Designing a helical minibinder for the exodeoxyribonuclease 7 small subunit

How do you bind a protein whose helices mix greasy side chains with numerous glutamates? Covering a nonpolar group frees it from water, but covering a charge is costly unless it gets a polar partner. That is the problem posed by the small subunit of bacterial exodeoxyribonuclease 7, paired here with a 76-residue minibinder. All structures and effects on binding below come from computation rather than measurement, so they may be mistaken.

The target sequence is: MGETEAPARRFEEALAELEGIVQRLEKGELALEESLAAFERGIALVRQLSQRLAEVEQRVELLLKSDAGKLLLRPLPEGAG

The starting binder is: MSRREREELEEAREERREIREKMLEVIRALIRALEERKEILEEQARSGNGEGNEEDVELFKEAIRLLRRAQRALEQ

This is the structural model for those sequences.
């Protein structure tokens, strides 16, 4: 709840901020320096989203691999748990 | 596959879709903003008001090209 919810809320707030900055840039309301900062923030946000996407894709792969492993071969337990 | 595992897989697939859609929204907004800024710099260069704008325009073109590749990959 805490960590997953906190990153999700930060993400939505960052996305909304980015969309607002981009709208102002499209209207020509931002100076060049602010435009460059907005682009840097947007790229950082895309990198964050790409990291989150990779984590989710890995989870999907692990769930599918676990099911396929049950069909073909049972992996050894990782350790005394 | 258990019912619980099936539900977890469905949740992960839905989260993957949501993240992908949000990335596309951000990427499309960035491309649009970069194209508009690039056009402003090109107009300044044409009227002779922009010294050294060609390097800036080229950087914008490279950024747009990279973002369009990412967009295409996500739209698959």
């Amino acid at each position: 709840m805490g960590e997953t919810e906190a990153p999700a809320r930060r993400f939505e707030e960052a996305l909304a901020e980015l969309e607002g900055i981009v709208q102002r840039l499209e209207k020509g309301e931002l100076a060049l320096e602010e435009s460059l900062a907005a682009f840097e923030r947007g790229i950082a946000l895309v990198r964050q989203l790409s990291q989150r996407l990779a984590e989710v894709e890995q989870r999907v792969e692990l769930l599918l691999k676990s099911d396929a492993g049950k069909l073909l071969l049972r992996p050894l337990p990782e350790g005394a748990g | 596959m258990s019912r619980r595992e099936r539900e977890e897989l469905e949740e992960a697939r839905e989260e993957r879709r949501e993240i992908r859609e949000k990335m596309l929204e951000v990427i499309r907004a960035l491309i649009r903003a970069l194209e508009e800024r690039k056009e402003i710099l090109e107009e300044q260069a044409r009227s002779g008001n922009g010294e050294g704008n060609e390097e800036d325009v080229e950087l914008f073109k490279e950024a747009i090209r990279l973002l369009r590749r990412a967009q295409r990959a996500l739209e698959q």

Replacements are always in the binder. Each variant is built on and compared with the current lead, meaning the best design so far. Initially that is the starting binder, which has no reliable placement on the target.

With E15→L + I27→L + L34→F, predicted binding is weaker. These replacements in the first helix remove a charge, move a side-chain branch and add an aromatic ring. Neither design docks convincingly, so contacts cannot explain the decline.

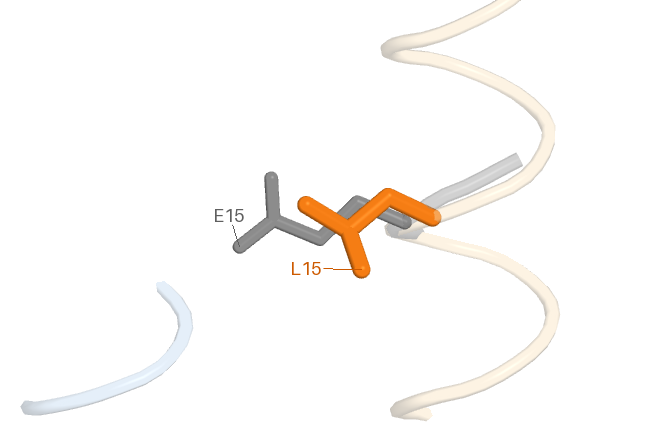
E15→L with the old binder laid onto the new pose, the old side chain gray and the new one orange; target residues, blue in close-ups, are too distant to be drawn. Dashes in these pictures mark polar contacts in a single prediction; the text goes by what most predictions agree on, which may be fewer bonds.

R6→P + A33→L also weakens predicted binding. Proline can disturb a helix and leucine offers more nonpolar surface than alanine, but there is still no dependable pose in which to judge either.

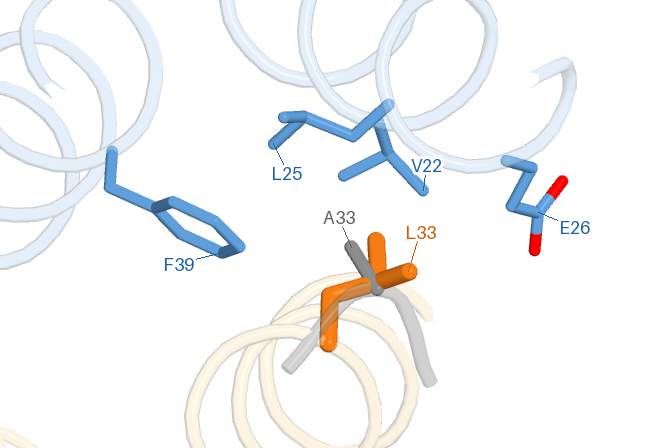
A33→L beside target V22, L25, E26 and F39.

The variant L9→I + E15→R + V26→H gives weaker predicted binding than the start. It reshapes an aliphatic side chain, reverses a charge and introduces a polar ring, all on the first helix. The placement remains uncertain, as does the cause, and the starting binder stays the current lead.

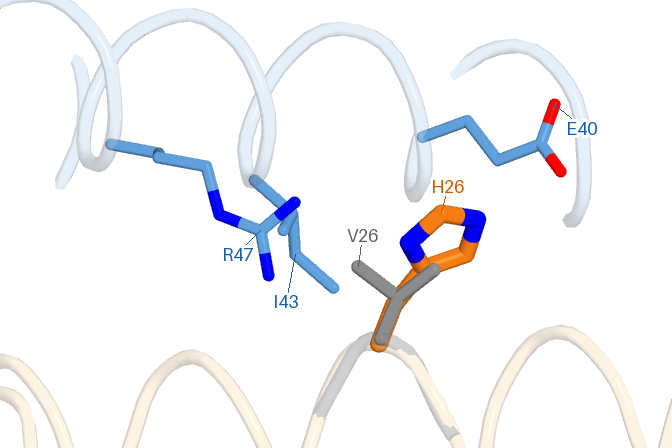
V26→H near target E40, I43 and R47, with the old binder laid onto the new pose.

With M23→I + A33→L + A63→I, the modelled interface improves greatly. A well-defined pose appears, in which binder I23 rests against target L49 and L53, and binder L33 against target L18, V22 and F39. From the binder's second helix, I63 reaches that same phenylalanine.

The likely explanation is that larger aliphatic groups fill space the alanines could not, while isoleucine offers a less flexible surface than methionine. No single replacement can take the credit, and A33→L has already appeared without benefit alongside R6→P. All three are carried forward.

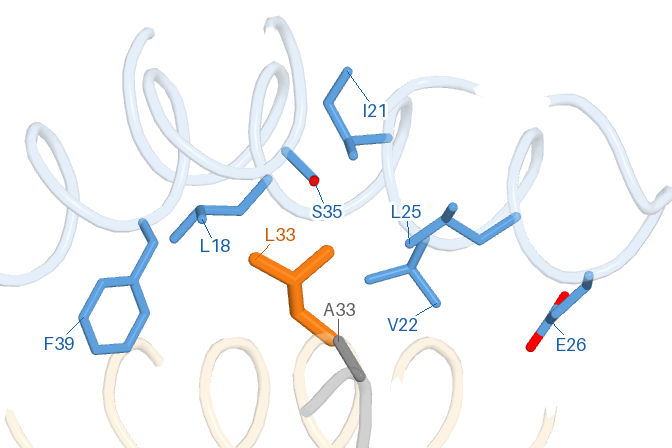
A33→L among target L18, V22, L25 and F39.

Predicted binding becomes much weaker with A12→E + R20→Q. In the current lead, binder A12 just grazes target V56 and V60, while binder R20 lies along target L53 and forms a salt bridge with target E57. The variant has no settled pose. Putting a carboxylate near valines and removing a complementary charge could each contribute.

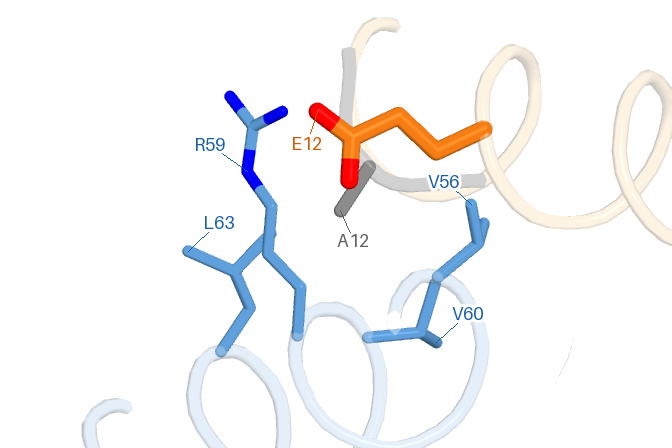
A12→E near target V56, R59, V60 and L63.

Under I19→V + E25→D + R37→E, the modelled interface deteriorates sharply. Beforehand, binder I19 touches target L49, R52 and L53, binder E25 touches target F11, and binder R37 touches target L32. Afterwards the binder cannot be placed reliably. Every side chain gets shorter, so lost reach is plausible, and the charge reversal may also sit poorly with this acidic target.

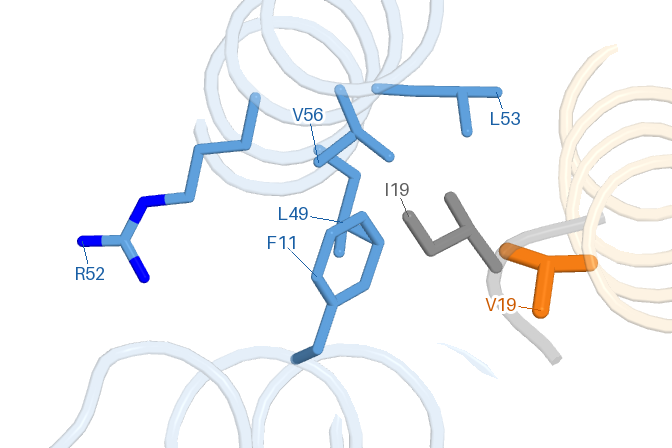
I19→V with target F11, L49, R52 and L53.

M1→Y + I23→F makes predicted binding far weaker. Binder M1 had touched target D67 and hydrogen bonded to it through the backbone, and binder I23 had fitted against target L49 and L53. No trustworthy pose remains. A rigid ring may be too bulky beside those leucines, although the terminal tyrosine could share the blame.

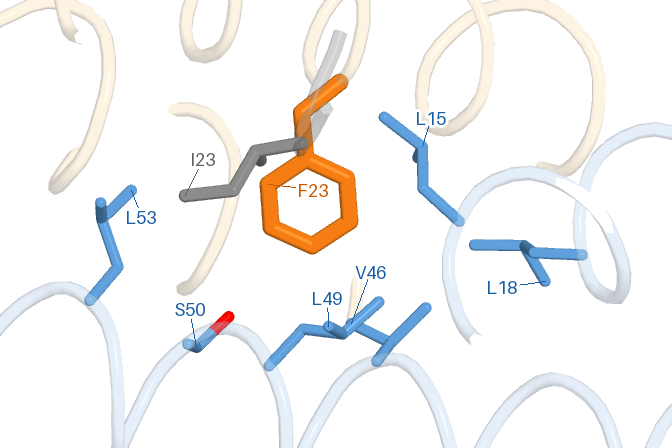
I23→F beside target V46, L49, S50 and L53.

For V26→F + R37→A, the result is a large deterioration of the modelled interface. Binder V26 nestles among target F11, G42, L45 and V46 in the current lead, and the variant loses that defined arrangement. Glycine lets a neighbouring helix approach closely, so phenylalanine might force the helices apart. Alanine also lacks the long chain that binder R37 lays against target L32.

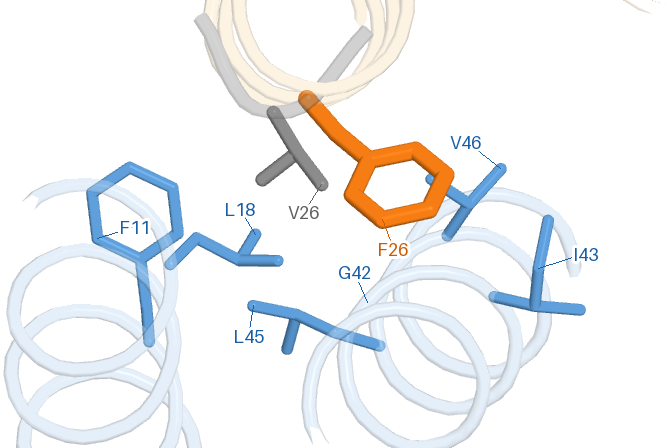
V26→F laid onto the earlier design's pose, near target F11, G42, L45 and V46.

The pair L30→I + I63→V leaves predicted binding much weaker. Binder L30 had contacted target L18, F39 and G42, with binder I63 also on target F39, but the docking now becomes uncertain. Moving a branch and removing a methyl group keep both positions nonpolar, which suggests that exact shape matters around this target ring.

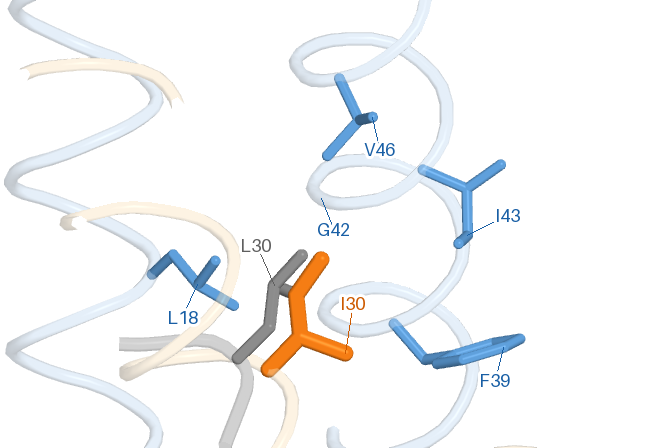
L30→I among target L18, F39, G42, I43 and V46.

With E5→D + K22→I, the modelled interface deteriorates. Binder D5 preserves the salt bridge that E5 makes with target K70, while binder position 22 switches from target F11 to target L49. Binder V26 also loses target F11, although binder L33 gains target L25 and A38. Uncovering the aromatic ring may outweigh those gains.

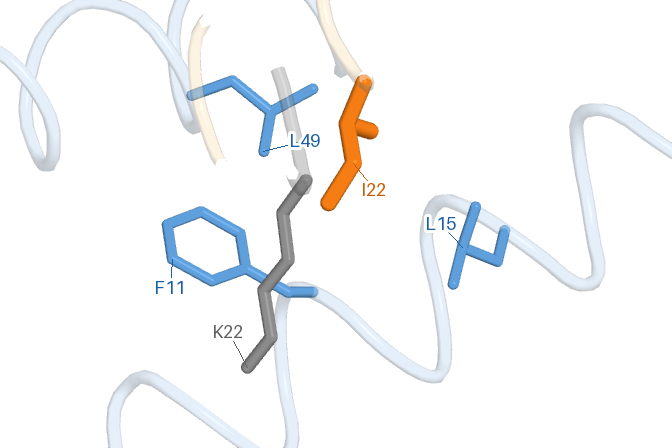
K22→I with target F11, L15 and L49.

Predicted binding is far weaker for I23→L + A29→S. The current lead puts binder I23 against target L49 and L53 and binder A29 against target L18, whereas the variant has no convincing placement. Serine may bring a hydroxyl into a spot with no partner for it, and leucine may fit differently from its isomer.

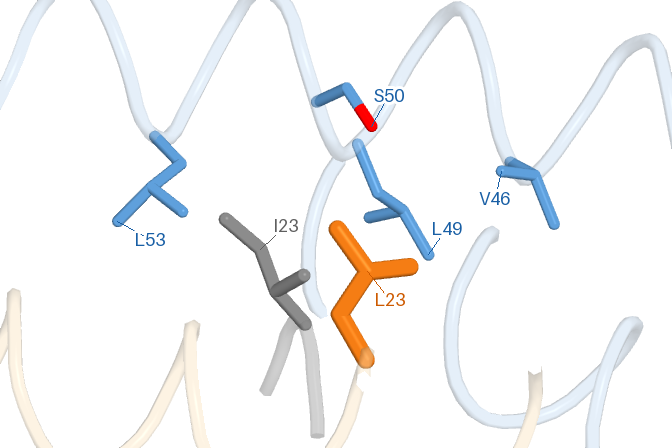
I23→L next to target V46, L49, S50 and L53.

E5→R + L33→K causes the modelled interface to deteriorate severely. Binder E5 had paired with target K70, and binder L33 had covered target L18, V22 and F39. With no reliable new pose the cause is an inference, but one replacement turns an attraction into a possible repulsion and the other brings a charge to a nonpolar patch.

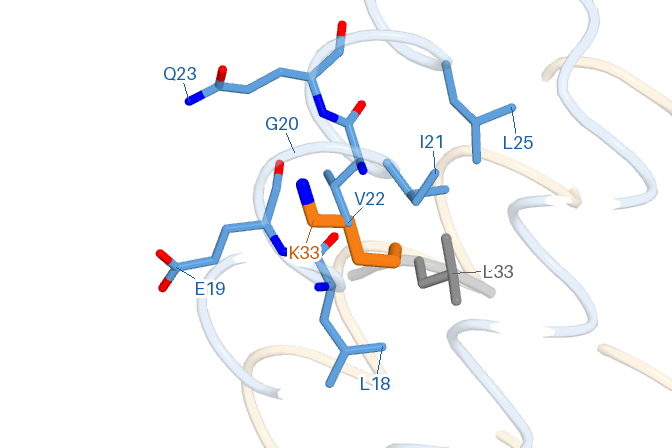
L33→K laid onto the earlier design's pose, beside target L18, I21, V22 and L25.

R16→L + R68→Q makes predicted binding much stronger. Binder R16 had leaned on target L53 and E57; L16 keeps both and adds target P7, F11 and V56. Binder position 68 has no consistent target contact before or after. Leucine gathering several nonpolar groups is therefore the more obvious explanation, though it is not tested alone.

The pose also shifts. Binder R6 and R13 gain salt bridges to target D67 and E61 respectively, and binder R13 now lies against target L64. The bridge from binder E5 to target K70 disappears, as do the contacts of binder E15 with target V56 and binder I19 with target L49. Both replacements join the current lead.

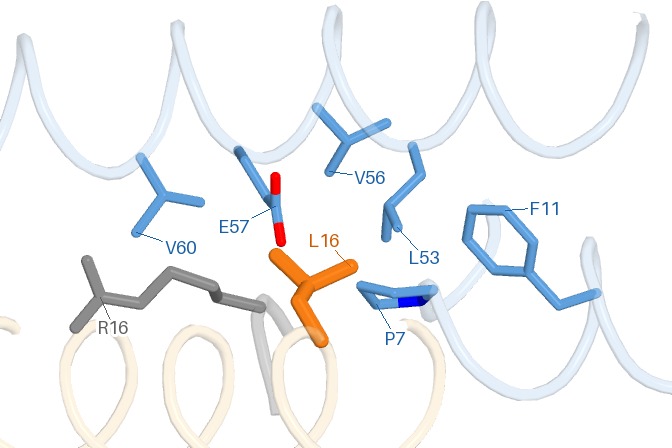
R16→L among target P7, F11, L53, V56 and E57.

The modelled interface deteriorates markedly with L9→V + L30→M. Binder L9 spans target V60, L63 and L64, but valine reaches only the last. At binder position 30, methionine retains target F39 and G42 and loses target V22. Packing thins in widely separated parts of the interface, and either loss could matter.

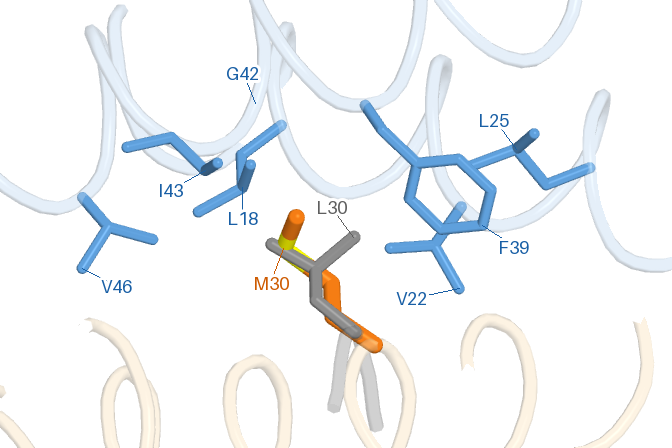
L30→M with target V22, F39, G42 and I43.

With L9→A + L33→D, predicted binding is much weaker. Alanine at binder position 9, like valine, keeps only target L64. Binder L33, which in the shifted pose touches target L25, E26 and F39, gives way to a carboxylate close to the like-charged target E26. Binder R32 loses its salt bridge to that glutamate, and binder L16 and A29 lose target F11 and V22 respectively. Repulsion probably compounds the lost packing.

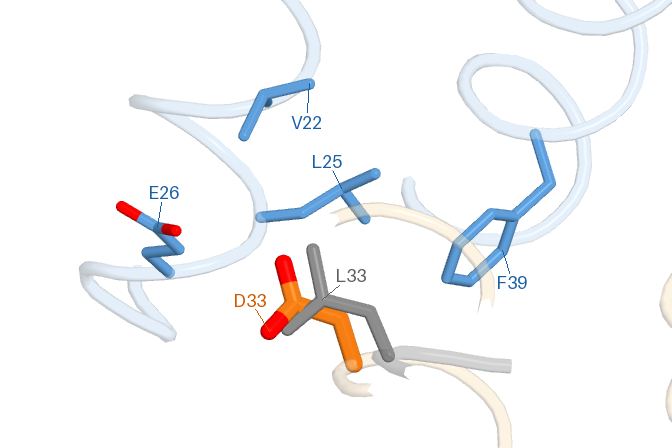
L33→D near target V22, L25, E26 and F39.

L34→A + L41→V improves the modelled interface. Binder position 34 still touches target F39 as alanine, and binder position 41 only brushes target L32 either way. Elsewhere, binder F60 gains contact with target F39, while binder L16 loses target F11. The smaller residue at 34 may make room for the aromatic rings to meet, but its effect is not isolated. This variant becomes the current lead.

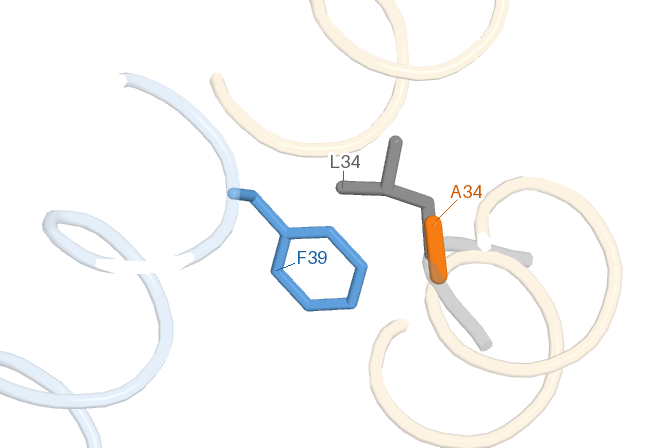
L34→A beside target F39.

Predicted binding is essentially unchanged by I19→D + E51→T. Binder I19 touches target P7, F11 and L53, of which aspartate keeps only F11. Binder loop position 51 remains at the fringe of target L32. Binder I23 picks up target F11, while binder L16, K22 and A29 lose target P7, L15 and V22 respectively. The contacts do not explain why these losses cost so little, and the replacements are not kept.

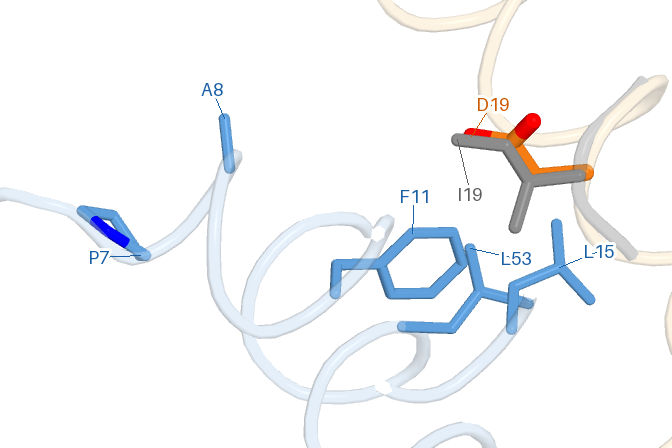
I19→D with target P7, A8, F11, L15 and L53.

The best design overall carries R16→L + M23→I + A33→L + L34→A + L41→V + A63→I + R68→Q. It has a confidently modelled interface and far stronger predicted binding than the start.

Its sequence is: MSRREREELEEAREELREIREKILEVIRALIRLAEERKEIVEEQARSGNGEGNEEDVELFKEIIRLLQRAQRALEQ

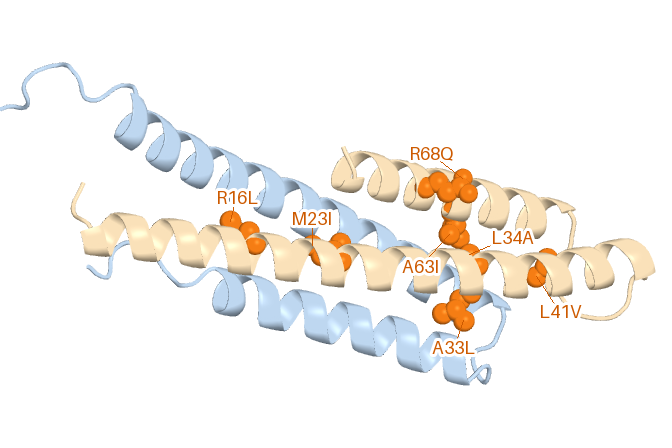
The whole final complex, with the target pale blue, the binder pale orange and the side chains that differ from the start as orange spheres.

The predictions favor a long, closely fitted aliphatic stripe on the binder's first helix. Binder L9 reaches target V60, L63 and L64, binder L16 sits among target P7, L53 and V56, and binder I23 meets target L49. Further along, binder V26 and A29 lie compactly against target L18 and V22. Target F39 draws in both binder helices, with leucines at binder positions 30 and 33, alanine at 34, phenylalanine at 60 and isoleucine at 63.

Along this stripe, the favored design offers arginines to the target's acids: binder R6, R13, R20 and R32 pair with target D67, E61, E57 and E26 respectively. Binder R37 adds hydrogen bonds to target S35 and the backbone of target L30.

Because the replacements come in groups, the warnings are provisional. The predictions argue against shortening binder L9, putting aromatic rings at binder positions 23 or 26, or placing a charge at 12 or 33. Even conservative swaps at binder positions 23, 30 and 63 accompany large predicted losses, whereas 19 tolerates aspartate in the final pose. What the models favor is nonpolar side chains sized and shaped for each patch, with complementary charges alongside.